A tryptophan on a helix of the target, a DUF968 domain-containing protein, lay at the heart of the site approached by this nanobody. All structures and binding outcomes here came from computational prediction, and none was measured in an experiment.

Target sequence: MDGNGMNARLGNLAGKPSLGLKQPKAKARPDYLDAVRQMPCIICEEWGLVQASRTEAHHVFHGRFSQRKTPDEMAVPLCLDHHEGNGPDKTKIAIHLAKTEWREVYGNDFDYTPRIQDRLRHLLEK

Starting nanobody: EVQLLESGGGEVQPGGSLRLSCAASGFTISRYIMSWYRQAPGKQREWVSTIFPDGSTQYAESVKGRFTISRDNAKNTLYLQMSSLRAEDTAVYYCAKRRPGPGGYLDEDSFYWGQGTLVTVKP

Predicted structure:
Amino acid sequence: MDGNGMNARLGNLAGKPSLGLKQPKAKARPDYLDAVRQMPCIICEEWGLVQASRTEAHHVFHGRFSQRKTPDEMAVPLCLDHHEGNGPDKTKIAIHLAKTEWREVYGNDFDYTPRIQDRLRHLLEK
Amino acid sequence: EVQLLESGGGEVQPGGSLRLSCAASGFTISRYIMSWYRQAPGKQREWVSTIFPDGSTQYAESVKGRFTISRDNAKNTLYLQMSSLRAEDTAVYYCAKRRPGPGGYLDEDSFYWGQGTLVTVKP
């Protein structure tokens, strides 16, 4: 399907050299987002922090197309405190409130995507 | 380049006190999660204490009430004030900055480390 750079359906759509063929827009994957919401917050887990709020699916901010959401299959699990900042633990940095500080402390959000995709590989077929 | 330089270790009698320092360069310590770890001979490195950017702190149960983590942001220096020292506190103490990006908190590669400073509590 998607997520792997491939395929819409394959092969070359002709077109033009066009640059090589552009992949179609990624298909919505609500099943993937539901799975992400059931995971521990990846920052709490990898940083050894107590997770104090539920996990949300965060669409990572990647590159210059951040004006629209990244594909659902790039989403990562963040608790309320690391995501929107509306949870109970104010020692955590919320990416939507302090994006630059979040990246300085925790790194780029999209660097966490491969770890999540590996754990959910049963949903990412090929 | 990130550098962390610990100092202040030495020998001390049981019940005594020491203050460890960690001078940081290459980053501003108040913007990052900073920790102290220690490693006793023949043991794995263990977490001691953490200070968060907002100034809040956490401690391993074995040191609560005896150790205090702090920092001086103007000097870009992290401290560990140790009191009521015991023989089991004998270890090399390390200042640690969590590396931005993926990696587990038990993985040595998740951190930038100082060289360590030896604390010896006499039997």

Initially, the binder's Ile33 (CDR1), Arg98 and Tyr105 (both CDR3) rested against that tryptophan, target Trp47. Each mutant was built on and compared with the template, the best design so far. Residues belong to the binder unless marked as the target's, and numbering is sequential rather than by an antibody scheme.

## Mutant 1: Gly104, Leu106

Arginine in place of Gly104 and phenylalanine in place of Leu106, both in CDR3, were predicted to strengthen binding and were kept. Position 104 only grazed target Glu46 before and after, and 106 had no lasting contact, so the contacts left the gain unexplained.

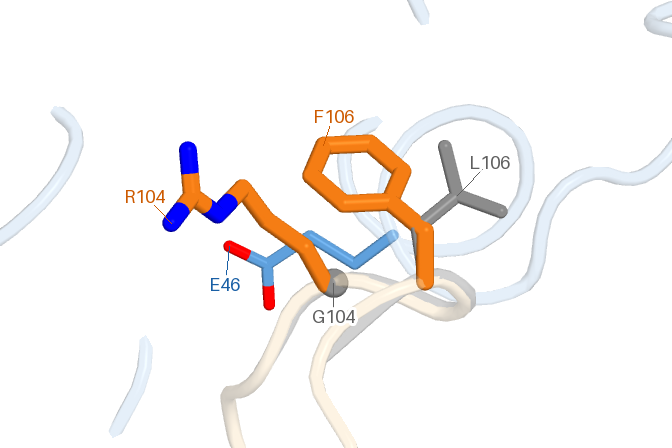
Arg104 and Phe106 with target Glu46; old side chains are gray, new ones orange and target residues blue. Only one of the repeated predictions is pictured each time, with dashes for its possible hydrogen bonds; the text counts only contacts that most of the models share.

## Mutant 2: Arg99, Pro102

Histidine in place of Arg99 with tyrosine in place of Pro102 was predicted to weaken binding greatly. Arg99 had only brushed target Trp47, whereas Pro102 had nestled against target Asp111, Tyr112 and Arg115. The mutant could not be placed reliably, perhaps because tyrosine was too large for that niche.

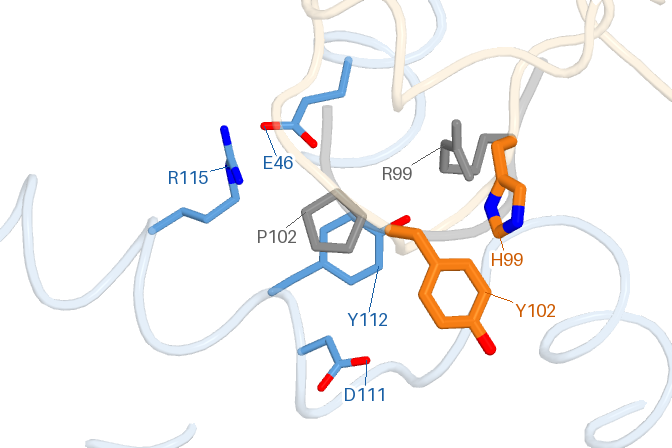
His99 and Tyr102 on the template's pose, with target Asp111, Tyr112 and Arg115.

## Mutant 3: Gly101, Tyr105

With isoleucine in place of Gly101 and arginine in place of Tyr105, predicted binding weakened sharply. Position 101 lost its backbone hydrogen bonds to target Tyr106 and Tyr112. Position 105 lost its backbone bond to target Glu46 and its packing along target Glu46, Trp47 and Gly48. Either loss could have unseated CDR3.

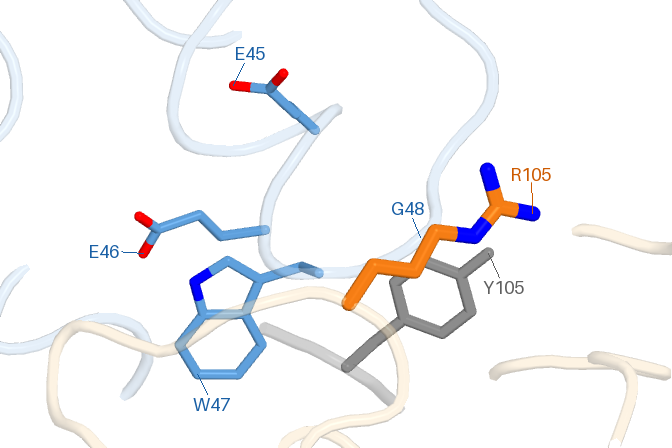
Arg105 beside target Glu46, Trp47 and Gly48.

## Mutant 4: Phe52, Tyr105

Leucine in place of Phe52, in CDR2, and arginine in place of Tyr105 were predicted to weaken binding. Position 52 shifted from target Gly48 to Thr91, while Arg105 held only target Gly48. Flat rings may cover this surface better.

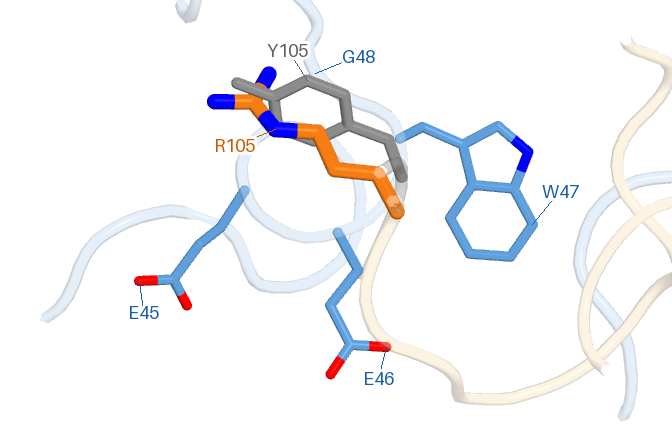
Arg105 with target Glu45 through Gly48.

## Mutant 5: Phe52, Asp54

Asparagine in place of Phe52 and isoleucine in place of Asp54 weakened modelled binding. Ile54 lay more firmly against target Thr91 than aspartate had, but Asn52 merely skimmed target Gly48 and Leu49. Losing the ring's packing probably outweighed the new contact.

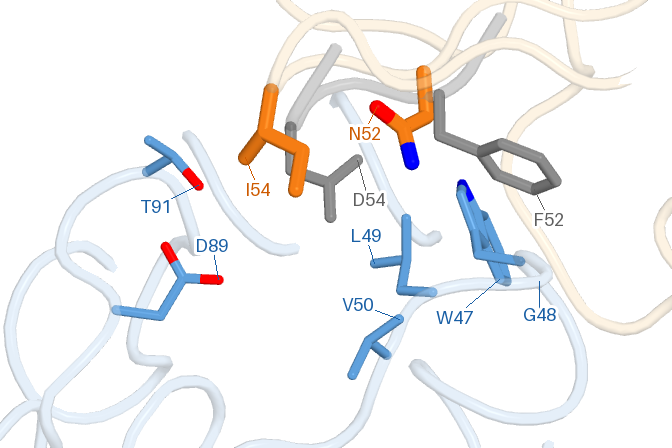
Asn52 and Ile54 with target Gly48, Leu49 and Thr91.

## Mutant 6: Asp54, Pro102

Serine in place of Asp54 and alanine in place of Pro102 were predicted to weaken binding severely. No dependable complex emerged. Since Asp54 had hardly reached target Thr91, the likelier cause was losing proline, which both stiffened the loop and met target Tyr112 and its neighbours.

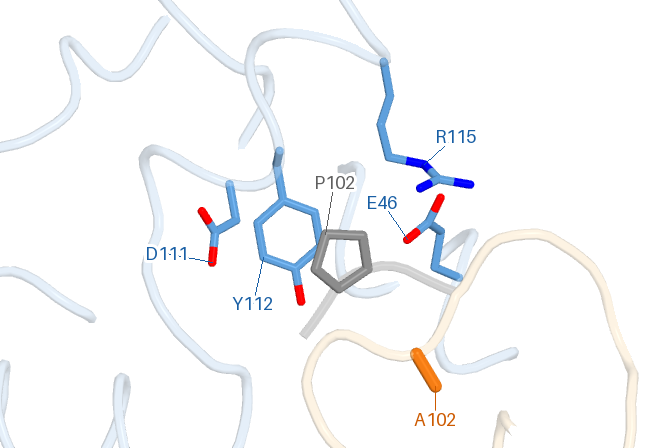
Ala102 on the template's pose, with target Asp111, Tyr112 and Arg115.

## Mutant 7: Tyr32, Arg98

Asparagine in place of Tyr32 and lysine in place of Arg98 strengthened predicted binding, and both entered the template. Lysine stayed against target Trp47, while Asn32 largely let go of target Val105. Elsewhere, Arg31 gained a hydrogen bond to the target's Thr91 backbone and contact with its Ile93, and Arg104 settled onto target Glu46. The smaller side chains may have let their surroundings fit more closely.

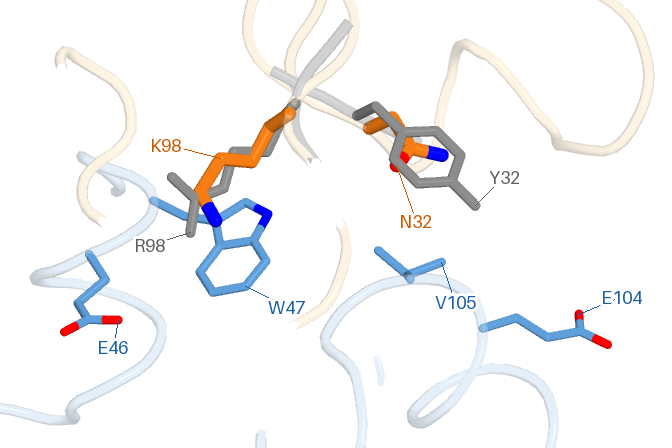
Asn32 and Lys98 with target Trp47 and Val105.

## Mutant 8: Ile33, Lys98

With leucine in place of Ile33 and phenylalanine in place of Lys98, binding was predicted to weaken greatly. Both original residues had leaned on target Trp47, and the mutant's placement was uncertain. Lysine's flexible, positive chain may suit the indole and nearby acids better than a rigid ring, though neither change was isolated.

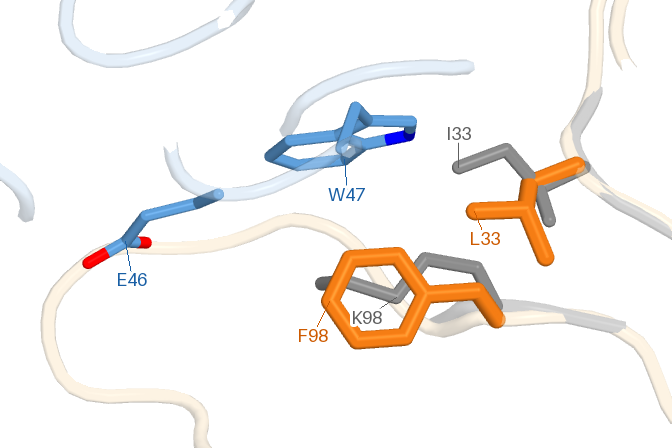
Leu33 and Phe98 on the template's pose, with target Glu46 and Trp47.

## Mutant 9: Arg104, Asp109

Glycine in place of both Arg104 and Asp109 weakened computed binding sharply. Arg104 had lain along target Glu45 and Glu46, an acidic patch suited to its charge despite target Arg119 nearby, and glycine gave up that packing. Position 109 had no stable contact either way, pointing to arginine as the costlier loss.

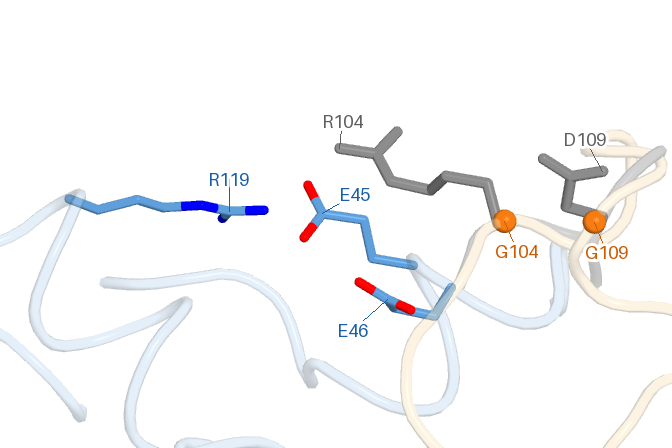
Gly104 and Gly109 with target Glu45, Glu46 and Arg119.

## Mutant 10: Asn32, Asp54, Asp109, Ser110

Tyrosine in place of Asn32, asparagine in place of both Asp54 and Ser110, and glycine in place of Asp109 were predicted to weaken binding greatly. Tyr32 regained target Val105, but position 54 left target Thr91, and Arg31 lost target Thr91 and Ile93. Release of that target loop may explain the result, as 109 and 110 stayed off the interface.

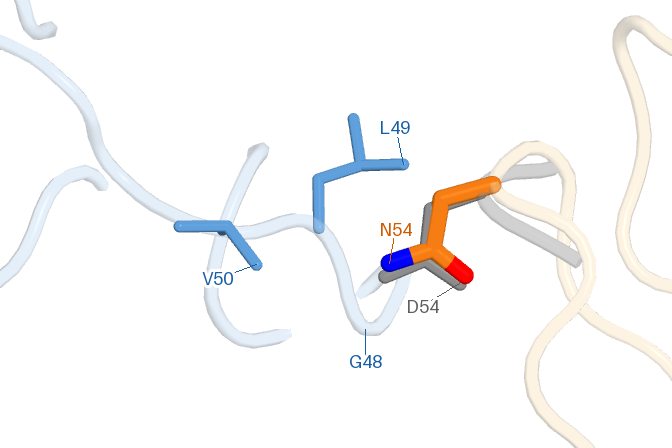
Asn54 near target Leu49, with the template laid onto the new pose.

## Mutant 11: Asp54, Tyr105

Histidine in place of Asp54 with glutamine in place of Tyr105 left predicted binding much weaker. His54 still met target Thr91, but Gln105 lost the backbone bond and only grazed target Glu46 through Gly48, suggesting that the ring had helped seat the loop. Arg31 also lost its contacts, including a salt bridge to target Glu101.

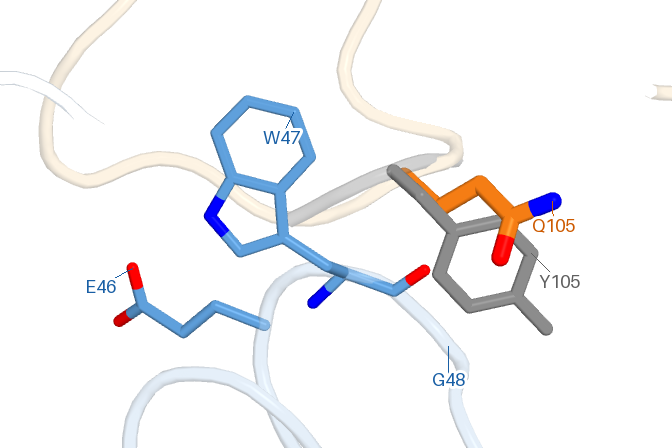
Gln105 beside target Glu46, Trp47 and Gly48.

## Mutant 12: Arg31, Pro53, Pro100, Gly101

Lysine in place of both Arg31 and Pro100, glutamate in place of Pro53 and serine in place of Gly101 were predicted to weaken binding severely. No trustworthy arrangement was found. Pro53 had rested on target Leu49 and Pro100 on target Val105, nonpolar partners that probably suit charged replacements poorly, but any of the changes could have contributed.

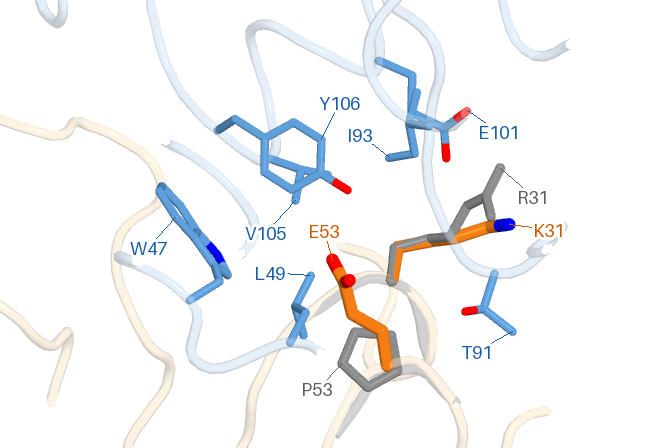
Lys31 and Glu53 on the template's pose, with target Leu49, Thr91 and Glu101.

## Mutant 13: Asn32, Pro53, Lys98, Tyr105

Tyrosine in place of Asn32, glycine in place of Pro53 and arginine in place of both Lys98 and Tyr105 greatly weakened modelled binding. The complex was too uncertain to interpret. The changes undid mutant 7 and removed side chains that had covered target Glu46 through Leu49.

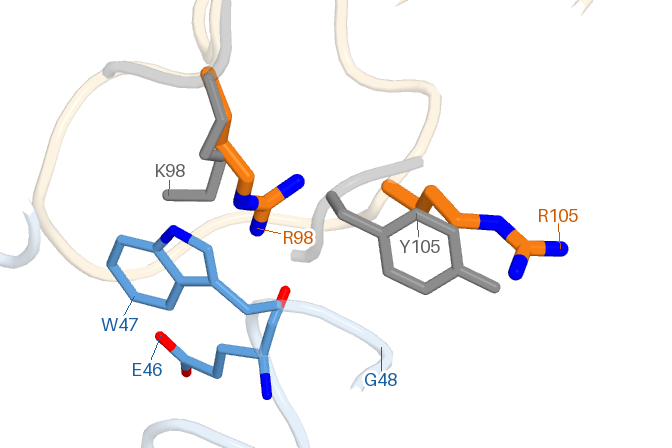
Arg98 and Arg105 on the template's pose, around target Trp47.

## Mutant 14: Arg31, Ile33, Pro100, Gly101

This mutant carried aspartate in place of Arg31, leucine in place of Ile33, glutamate in place of Pro100 and lysine in place of Gly101. Binding was predicted to weaken sharply, with no reliable placement. Aspartate might repel target Glu101, Arg31's former partner, and lysine might crowd the backbone's approach to target Tyr106.

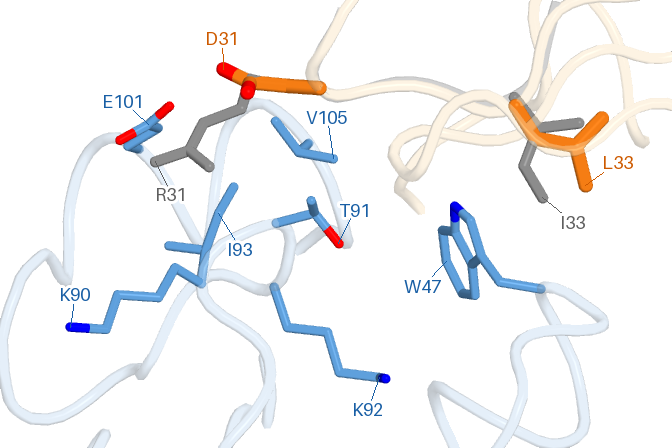
Asp31 and Leu33 on the template's pose, with target Trp47, Ile93 and Glu101.

## Mutant 15: Arg31, Phe52, Lys98, Arg99

With histidine in place of Arg31, aspartate in place of Phe52, arginine in place of Lys98 and tyrosine in place of Arg99, predicted binding weakened greatly. The new contacts could not be determined. Removing target Glu101's salt-bridge partner and the ring over target Gly48 plausibly contributed.

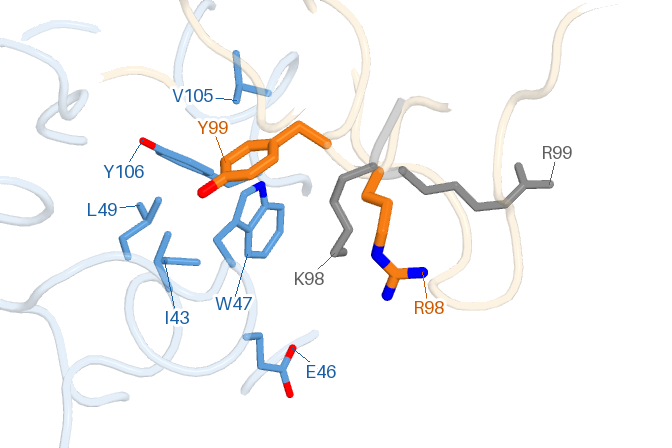
Arg98 and Tyr99 on the template's pose, with target Trp47 and Val105.

## Mutant 16: Phe52, Gly103

Leucine in place of Phe52 and serine in place of Gly103 were predicted to weaken binding. Leucine only brushed target Gly48, where the ring had rested, and the backbones at 103 and 105 both lost hydrogen bonds to target Glu46. Glycine may permit a turn that serine disfavors.

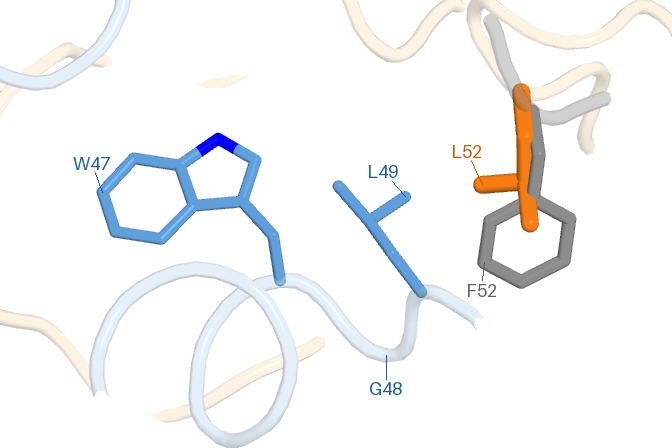
Leu52 beside target Trp47, Gly48 and Leu49.

## Mutant 17: Asn32, Arg104

Tyrosine in place of Asn32 and glycine in place of Arg104 made computed binding far weaker. Tyr32 met target Val105 and bonded to the target's Glu104 backbone, but position 104 lost its packing, Tyr105 loosened from target Glu46 and Trp47, and Arg31 lost its bond to target Thr91. As in mutant 9, arginine seemed valuable at 104.

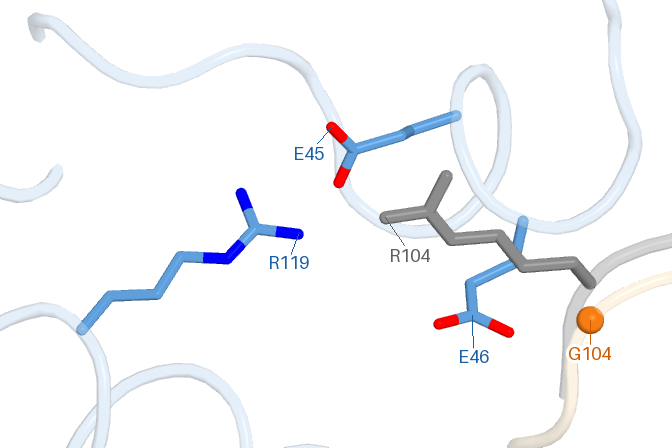
Gly104 with target Glu45, Glu46 and Arg119.

## Mutant 18: Ile29, Ile33, Phe106, Asp109

Leucine in place of both Ile29 and Ile33, threonine in place of Phe106 and glycine in place of Asp109 were predicted to strengthen binding and were kept. Leu33 met target Trp47 as isoleucine had, and the others made no lasting contact, leaving the gain unexplained. Leu33 and Gly109 were therefore probably not the main trouble in earlier mutants.

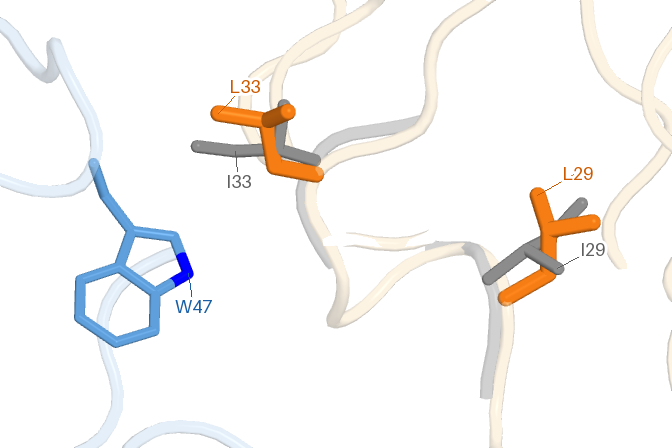
Leu29 and Leu33 with target Trp47.

## The resulting design

Mutant 18 was the best overall, with a confidently modelled interface and predicted binding far stronger than at the start. It carried Leu29, Asn32, Leu33, Lys98, Arg104, Thr106 and Gly109.

Final sequence: EVQLLESGGGEVQPGGSLRLSCAASGFTLSRNLMSWYRQAPGKQREWVSTIFPDGSTQYAESVKGRFTISRDNAKNTLYLQMSSLRAEDTAVYYCAKKRPGPGRYTDEGSFYWGQGTLVTVKP

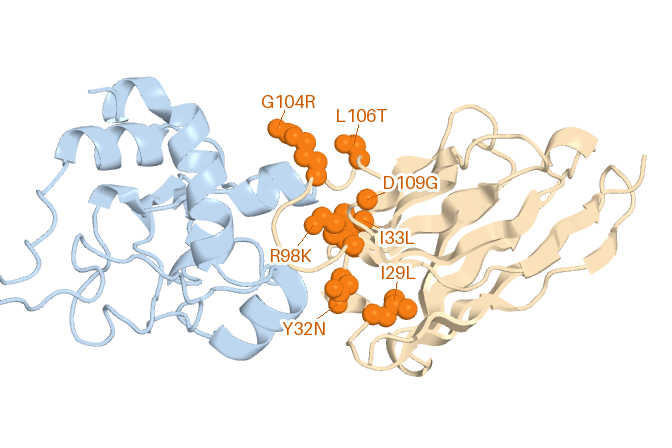
The final complex, target pale blue and binder pale orange, with side chains that differ from the start as orange spheres.

## What the target wanted

The predictions favored a CDR3 lying close against the target: glycines at 101 and 103 for backbone hydrogen bonds, proline at 102 against target Tyr112, and tyrosine at 105 across target Glu46 through Gly48. They also favored arginine at 104, which finally formed a salt bridge with target Glu45. Around target Trp47 they preferred an aliphatic residue at 33 and lysine at 98, the latter paired with asparagine at 32. Arg31 facing target Glu101, an aromatic ring at 52 over target Gly48 and Leu49, and Asp54 on target Thr91 completed the interface.

Because changes always came in groups, these preferences remain inferences. The predictions argued against adding side chains at 101 or 103, replacing the interface prolines, removing the rings at 52 or 105, and giving up the arginines at 31 or 104.